The target was a DUF3240 domain-containing protein from Gammaproteobacteria.

Target sequence: MLIQNNSLEQLLVVIAPVEIKDDLVDTLMSLECVSGFNFSEIGGYSKTHSQYDIGEQVQGYRKLQRFEIVHQSIEEAIILKALKKVCRNAQIRYWISPINSMGHI

Starting nanobody, numbered sequentially along the chain: QVQLVESGGGLVQPGGSLRLSCAASGFDASKAGFNWYRQVPGQGLEWVTSISSKGTIYYADSVKGRFTVSRDNPKSTVSLQMNSLKPEDTGVYYCMAVQRLDRIIYHWGQGTQVTVSS

The predicted pose of the binder on its target:
Amino acid sequence: MLIQNNSLEQLLVVIAPVEIKDDLVDTLMSLECVSGFNFSEIGGYSKTHSQYDIGEQVQGYRKLQRFEIVHQSIEEAIILKALKKVCRNAQIRYWISPINSMGHI
Amino acid sequence: QVQLVESGGGLVQPGGSLRLSCAASGFDASKAGFNWYRQVPGQGLEWVTSISSKGTIYYADSVKGRFTVSRDNPKSTVSLQMNSLKPEDTGVYYCMAVQRLDRIIYHWGQGTQVTVSS
Repeated sequence: MLIQNNSLEQLLVVIAPVEIKDDLVDTLMSLECVSGFNFSEIGGYSKTHSQYDIGEQVQGYRKLQRFEIVHQSIEEAIILKALKKVCRNAQIRYWISPINSMGHI
Repeated sequence: QVQLVESGGGLVQPGGSLRLSCAASGFDASKAGFNWYRQVPGQGLEWVTSISSKGTIYYADSVKGRFTVSRDNPKSTVSLQMNSLKPEDTGVYYCMAVQRLDRIIYHWGQGTQVTVSS
């Protein structure tokens, strides 16, 4: 096939509020192009405190979820479109990094 | 043997319409996601739209409101209705299926040419 395998492996990292975790998981599970993903709970600090809620003010940090989604570059637009639909009103930070190599041992 | 065959391309005037079809065989198409991509002259491959096995649909901003994707699982076909076509829509349109088995398998068609020109 002339177009296949022009795609590169990439890592998408998404930092999201805990409140939308289940919606993110449901969305990622619904995408045929996503074989799997990881998440972890993280603490986030911001030098601007205008967005802290009461629980965060007591704890001194925001509780956030960090998602890692390995994917092919051809799938990037599909994944981002799906995530934007879930995350419309939250300004979700994300970044994409190339993966030089990957595999299983 | 897996096969995706696109059809329905052609030459059309700006503002016109075309309906593309993607016929799938050799796998259970009802459990696959389908995508349309296009190769636009002078640009790389561009994602156009997706329809999941459960019917969830996404469109690129450049085509939303003008293009409609649909699937007919009994006929193992996916269609792309393209309305209000612009010269910028000119390109080779490819159907791609995403099949989830023990790993993700991609199947590509050979493409169909769409030309929007006066």

All structures and binding effects described here were computed rather than measured.

## Mutant 1: I104→L

The predicted effect of I104→L on binding was neutral. In the binder's CDR3, isoleucine had rested against the target loop residues C33, V34 and S35. Leucine, equally large but differently branched, kept C33 and S35, which suggested that the V34 contact contributed little. The starting design was retained.

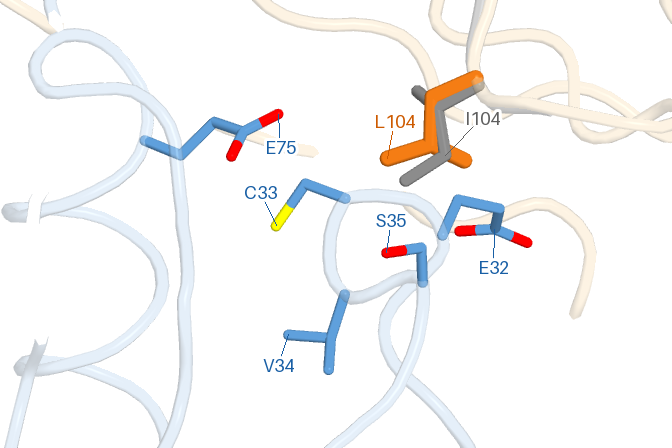
The I104→L site with target E32 to S35 and E75, showing the old side chain in gray, the new in orange and the target's residues in blue. The close-ups each come from a single predicted structure, whose polar contacts are dashed; the text goes by what most predictions agree on, which may be fewer bonds.

## Mutant 2: I104→Q/Y106→I

The predicted effect of I104→Q/Y106→I was weaker binding. Glutamine formed hydrogen bonds to target E75 and the backbone of E32 and C33, and binder R100 gained one to the backbone of target M29. However, Y106 in CDR3 had lain against target Q72 and E75 and hydrogen-bonded to the latter, whereas the shorter, nonpolar isoleucine scarcely reached either. That loss may have outweighed the gains, although the mutations were not tested separately. Neither was kept.

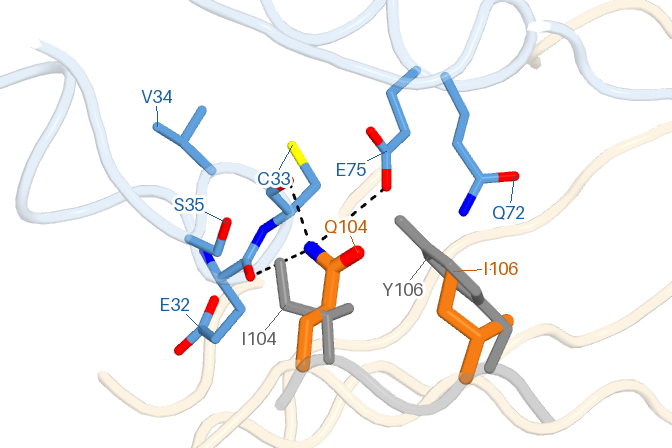
I104→Q/Y106→I beside target E32 to S35, Q72 and E75.

## Mutant 3: G33→N/Y58→K

The predictions placed G33→N/Y58→K far below the starting design. Binder G33 in CDR1 had only grazed target E32, while Y58 in CDR2 had covered K81, A82 and K85 on a target helix. No reliable binding arrangement emerged for the mutant, so its contacts could not be read. A lysine beside two target lysines might have been repelled, but the asparagine could also have contributed. Both were discarded.

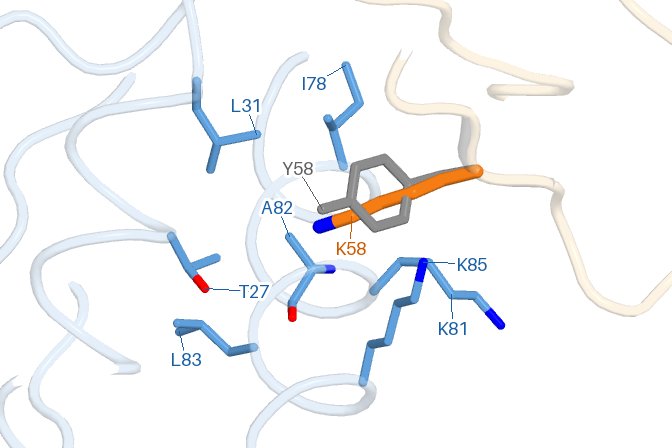
Y58→K laid onto the earlier design's pose, near target I78, K81, A82 and K85.

## Mutant 4: Y59→L

The computed effect of Y59→L on binding was neutral. This CDR2 tyrosine had made only marginal contact with target K81. The mutant hydrogen-bonded to K81 through the backbone of residue 59, an interaction requiring no particular side chain, and it was not carried forward.

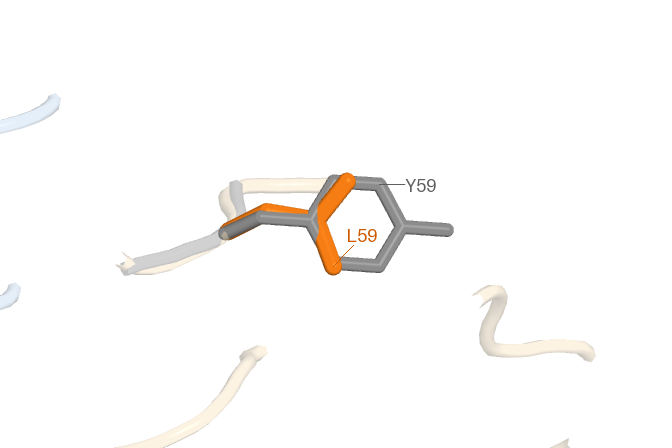
Y59→L, with no target residue close enough to be drawn.

## Mutant 5: G33→Q

G33→Q was expected to strengthen binding. Where the binder's glycine had offered no side chain, glutamine reached the target loop, lay against E32 and C33 and hydrogen-bonded to the backbone of both. Its amide, on a flexible arm, appeared well suited to the loop's exposed peptide groups. Binder N35 also gained a hydrogen bond to target E75, and binder S50 and Y58 met target I78. This mutant became the best design so far.

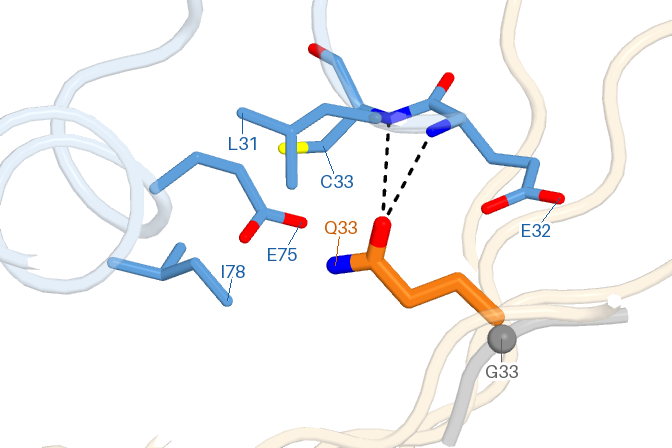
G33→Q with target L31, E32, C33, E75 and I78.

## Mutant 6: S52→H

Modelling placed S52→H below the best design so far. The CDR2 serine had only brushed target S30 and E32, whereas histidine pressed against L31 and E32 and hydrogen-bonded to E32. Yet the recently gained contacts of binder N35, S50 and Y58 with target E75 and I78 disappeared. The larger ring probably won its local contacts at the expense of the wider fit, and serine was retained.

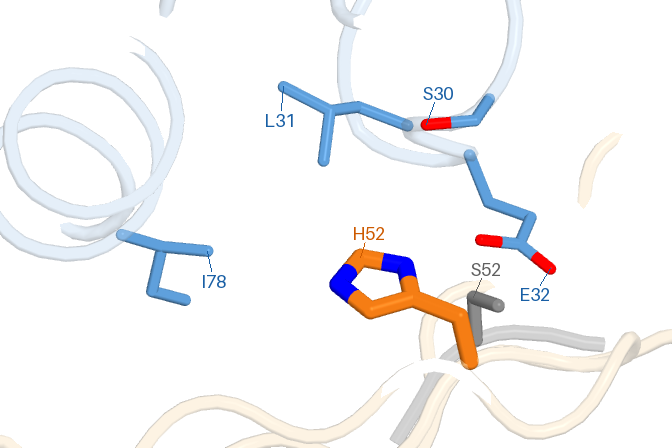
S52→H with target S30, L31, E32 and I78.

## Mutant 7: T56→V/Y58→L

The predicted effect of T56→V/Y58→L, both in CDR2, was favorable. Threonine had made no consistent contact, and valine only skimmed target S30. Leucine kept the tyrosine's contacts with target I78, K81 and A82 and added K85, plausibly fitting the nonpolar helix surface and the lysines' hydrocarbon stems.

New hydrogen bonds joined binder S52 to the backbone of target S30, the backbone of binder I57 to target K85, and binder Y106 to target E75. The bond from binder N35 was lost, as were the contacts of binder S50 and Y106 with target I78 and I74, respectively. Neither mutation could be credited alone, and both entered the best design so far.

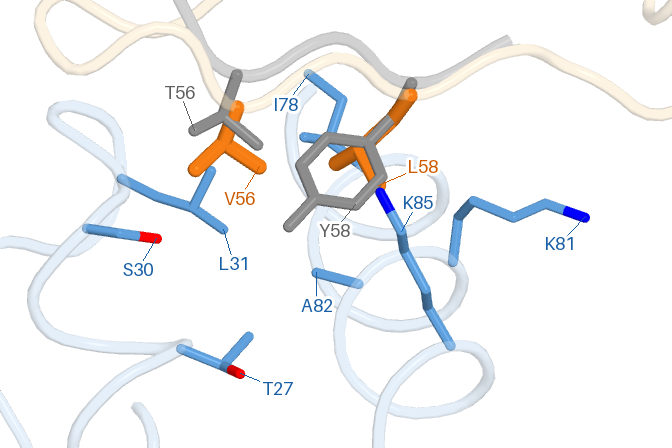
T56→V/Y58→L near target S30, I78, K81, A82 and K85.

## Mutant 8: V98→R

The expected effect of V98→R was much weaker binding. The CDR3 valine had sat against target E32 and C33. Arginine formed a salt bridge with target E75 and a hydrogen bond to the E32 backbone, but binder Q33 lost both of its hydrogen bonds to the loop. Binder K64 also came near the like-charged target K81. The long arginine seemed to have displaced a more valuable interaction, and it was rejected.

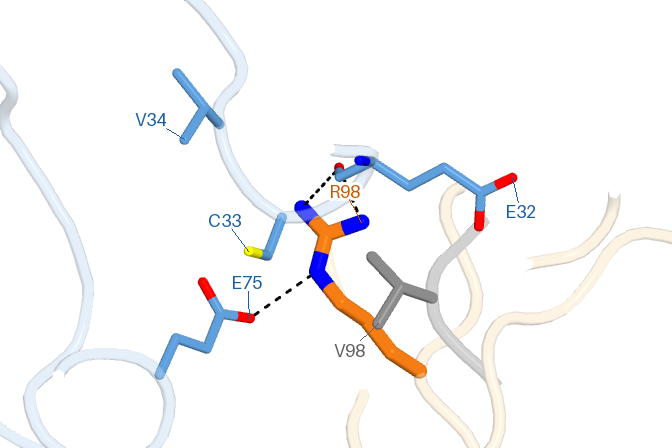
V98→R with target E32, C33, V34 and E75.

## Mutant 9: N35→Y/Y106→Q

The calculations put N35→Y/Y106→Q far below the best design so far. Binder N35 in CDR1 had lain at the fringe of target I78, and Y106 had engaged target Q72 and E75. The mutant could not be placed on the target with confidence. Crowding at position 35 and loss of the ring at 106 were both possible causes, and neither mutation was kept.

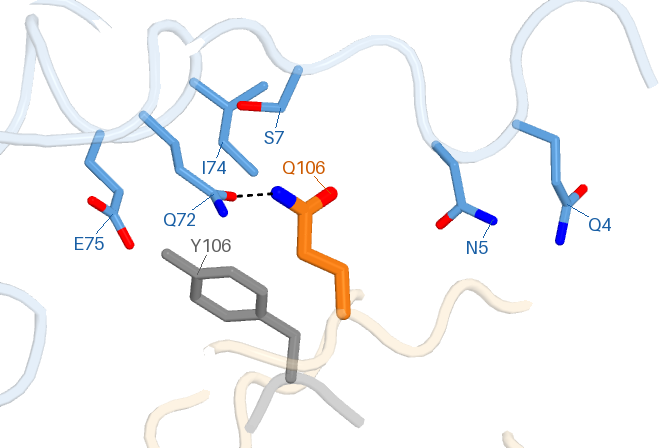
Y106→Q near target Q4, Q72, I74 and E75.

## Mutant 10: S50→R

The modelled effect of S50→R on binding was strongly detrimental. The small CDR2 serine had made only faint contact with target I78, and with arginine no dependable complex was obtained. A long, charged side chain probably found too little room beside this hydrophobic residue. Serine was retained.

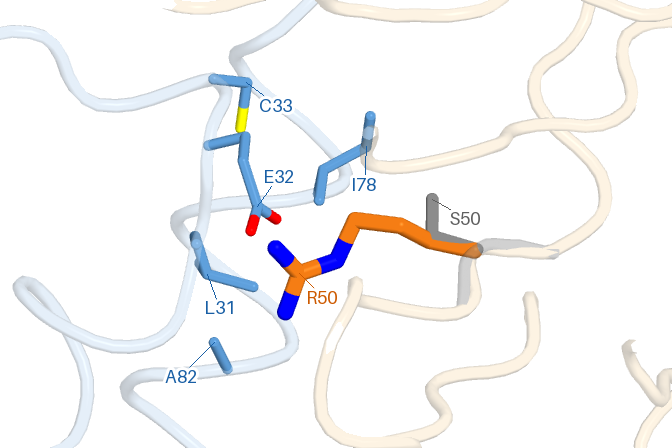
S50→R laid onto the earlier design's pose, near target L31 to C33, I78 and A82.

## Mutant 11: S53→G/I104→S

S53→G/I104→S was expected to make binding neither stronger nor weaker. In CDR2, glycine lost the serine's side-chain hydrogen bond to target E32 but preserved the one made by its backbone. At binder position 104, serine exchanged packing on target C33 and S35 for a hydrogen bond to the E32 backbone, while binder R100 settled against E32. The gains and losses may have cancelled, and the pair was not adopted.

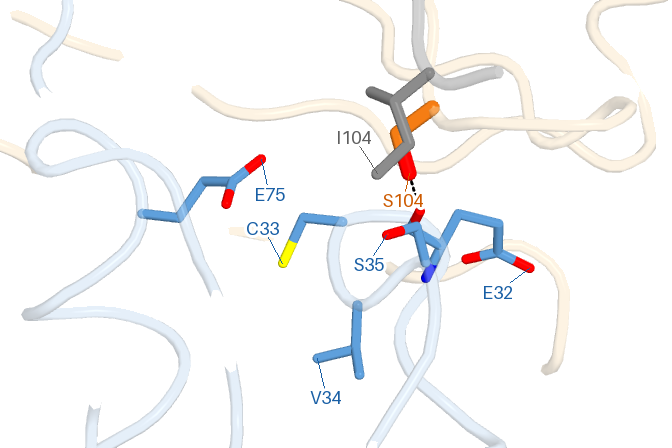
I104→S with target E32 to S35 and E75.

## Mutant 12: S50→Y

The predictions placed S50→Y far below the best design so far. Tyrosine made fuller contact with target I78 than serine had, and binder R100 gained a hydrogen bond to the backbone of target E32. However, binder Q33, S52 and I57 lost their hydrogen bonds to target E32, S30 and K85, respectively. Together with the arginine result, this pointed to bulk as the problem at position 50, which remained serine.

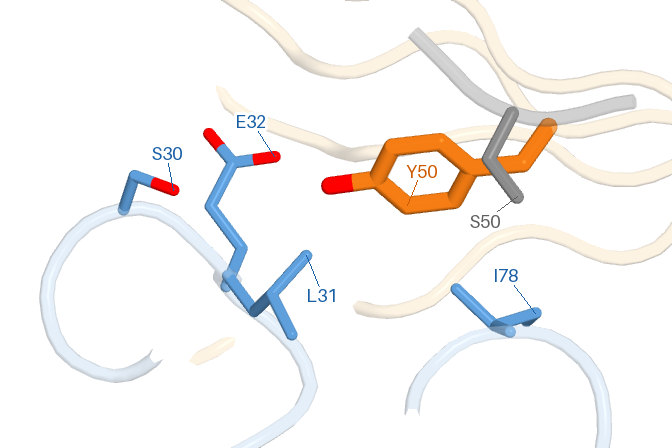
S50→Y with target S30, L31, E32 and I78.

## Mutant 13: Y59→G

The computed effect of Y59→G on binding was neutral. Like leucine earlier, glycine replaced a glancing contact with a hydrogen bond from its backbone to target K81. Binder Y106 gained contact with target I74, while binder I57 lost its bond to target K85. The side chain at 59 thus appeared dispensable for predicted binding, although the mutation was not kept.

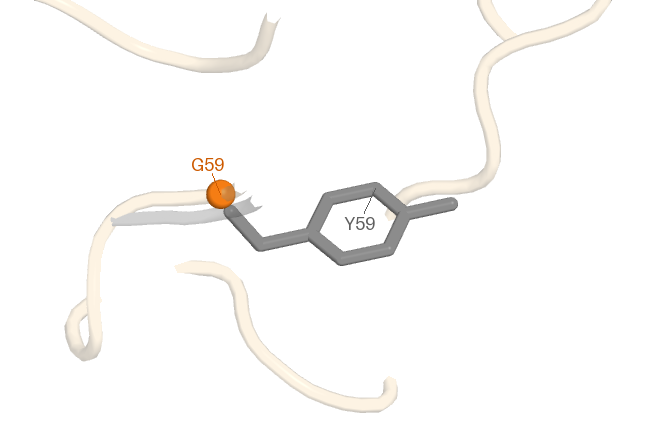
Y59→G, with no target residue near enough to be shown.

## Mutant 14: A29→S/Q33→G

A29→S/Q33→G, both in CDR1, was predicted to weaken binding. Neither alanine nor serine at binder position 29 engaged the target consistently. Restoring glycine removed the glutamine's packing and hydrogen bonds at target E32 and C33, and the bonds from binder S52 and I57 also vanished. Given the earlier gain from G33→Q alone, the reversion was the more probable cause. Both mutations were discarded.

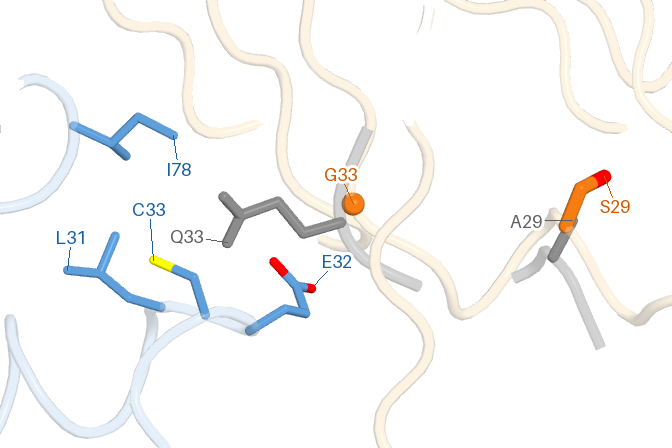
A29→S/Q33→G with target L31, E32, C33 and I78.

## Mutant 15: S52→T

Modelling placed S52→T level with the best design so far. Threonine traded the serine's hydrogen bond to the backbone of target S30 for packing against L31. Binder R100, I104 and W108 added contacts with target E32, V34 and Q4, respectively, without a net benefit. The site seemed to accommodate an extra methyl group more readily than a histidine ring, and serine stayed.

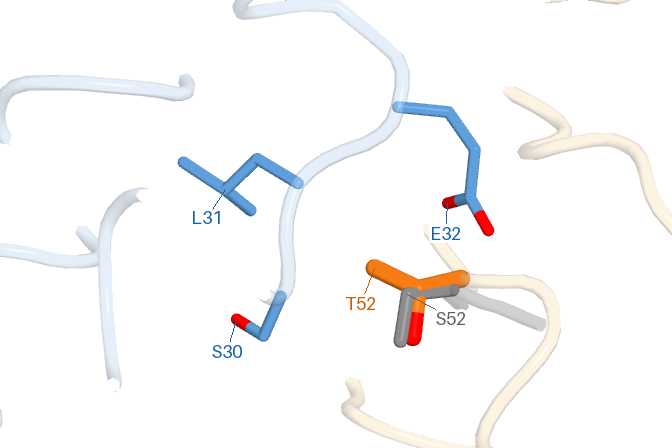
S52→T with target S30, L31 and E32.

## Mutant 16: V98→H

The predicted effect of V98→H on binding was favorable. Histidine preserved the valine's contacts with target E32 and C33 and also reached E75, to which it hydrogen-bonded. Binder W108 gained a hydrogen bond to target Q4, while binder I57 lost its bond to target K85. Unlike arginine, the compact ring engaged E75 while leaving the hydrogen bonds of binder Q33 intact, which probably explained the difference. The mutation was kept.

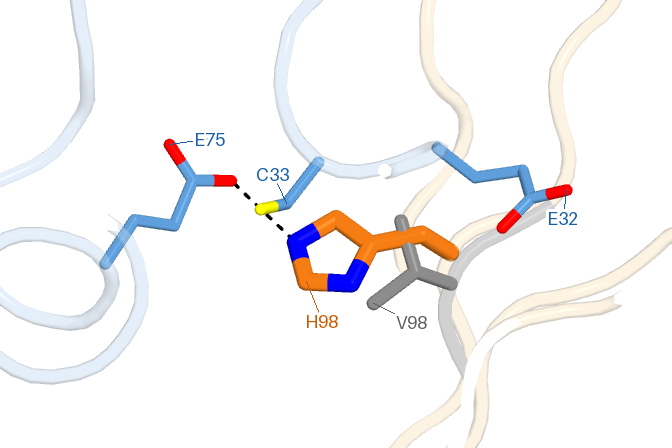
V98→H with target E32, C33 and E75.

## The resulting design and the target's preferences

The best design overall carried G33→Q/T56→V/Y58→L/V98→H. It had a confidently modelled interface and was predicted to bind far better than the starting nanobody.

Final sequence: QVQLVESGGGLVQPGGSLRLSCAASGFDASKAQFNWYRQVPGQGLEWVTSISSKGVILYADSVKGRFTVSRDNPKSTVSLQMNSLKPEDTGVYYCMAHQRLDRIIYHWGQGTQVTVSS

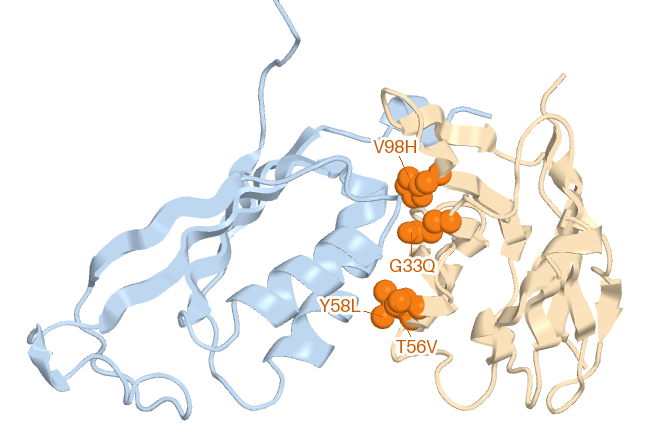
The whole final complex, with the target in pale blue, the binder in pale orange and the side chains that differ from the start as orange spheres.

The predictions favored polar side chains able to reach the backbone of the target's S30 to S35 segment, above all glutamine at binder position 33, supported by S52, S53 and R100. At target E75 they favored uncharged hydrogen-bonding rings, namely H98 and Y106, although the tyrosine was only ever replaced alongside another mutation. Near target K81 and A82 they favored leucine at binder position 58, in combination with V56.

The binder's framework supplied much of the remaining interface, but was never varied. Y37, L45, W47, Y94 and W108 covered a largely hydrophobic surface comprising target M1, I3, I74, A77 and I78, and D61 formed a salt bridge with target K81. Binder position 59 tolerated very different side chains, and position 104 also allowed some variation.

The predictions argued against large residues at binder position 50, histidine at 52, arginine at 98 and, less certainly, lysine at 58. Overall, they favored side chains that added contacts while preserving the existing hydrogen bonds to the target loop.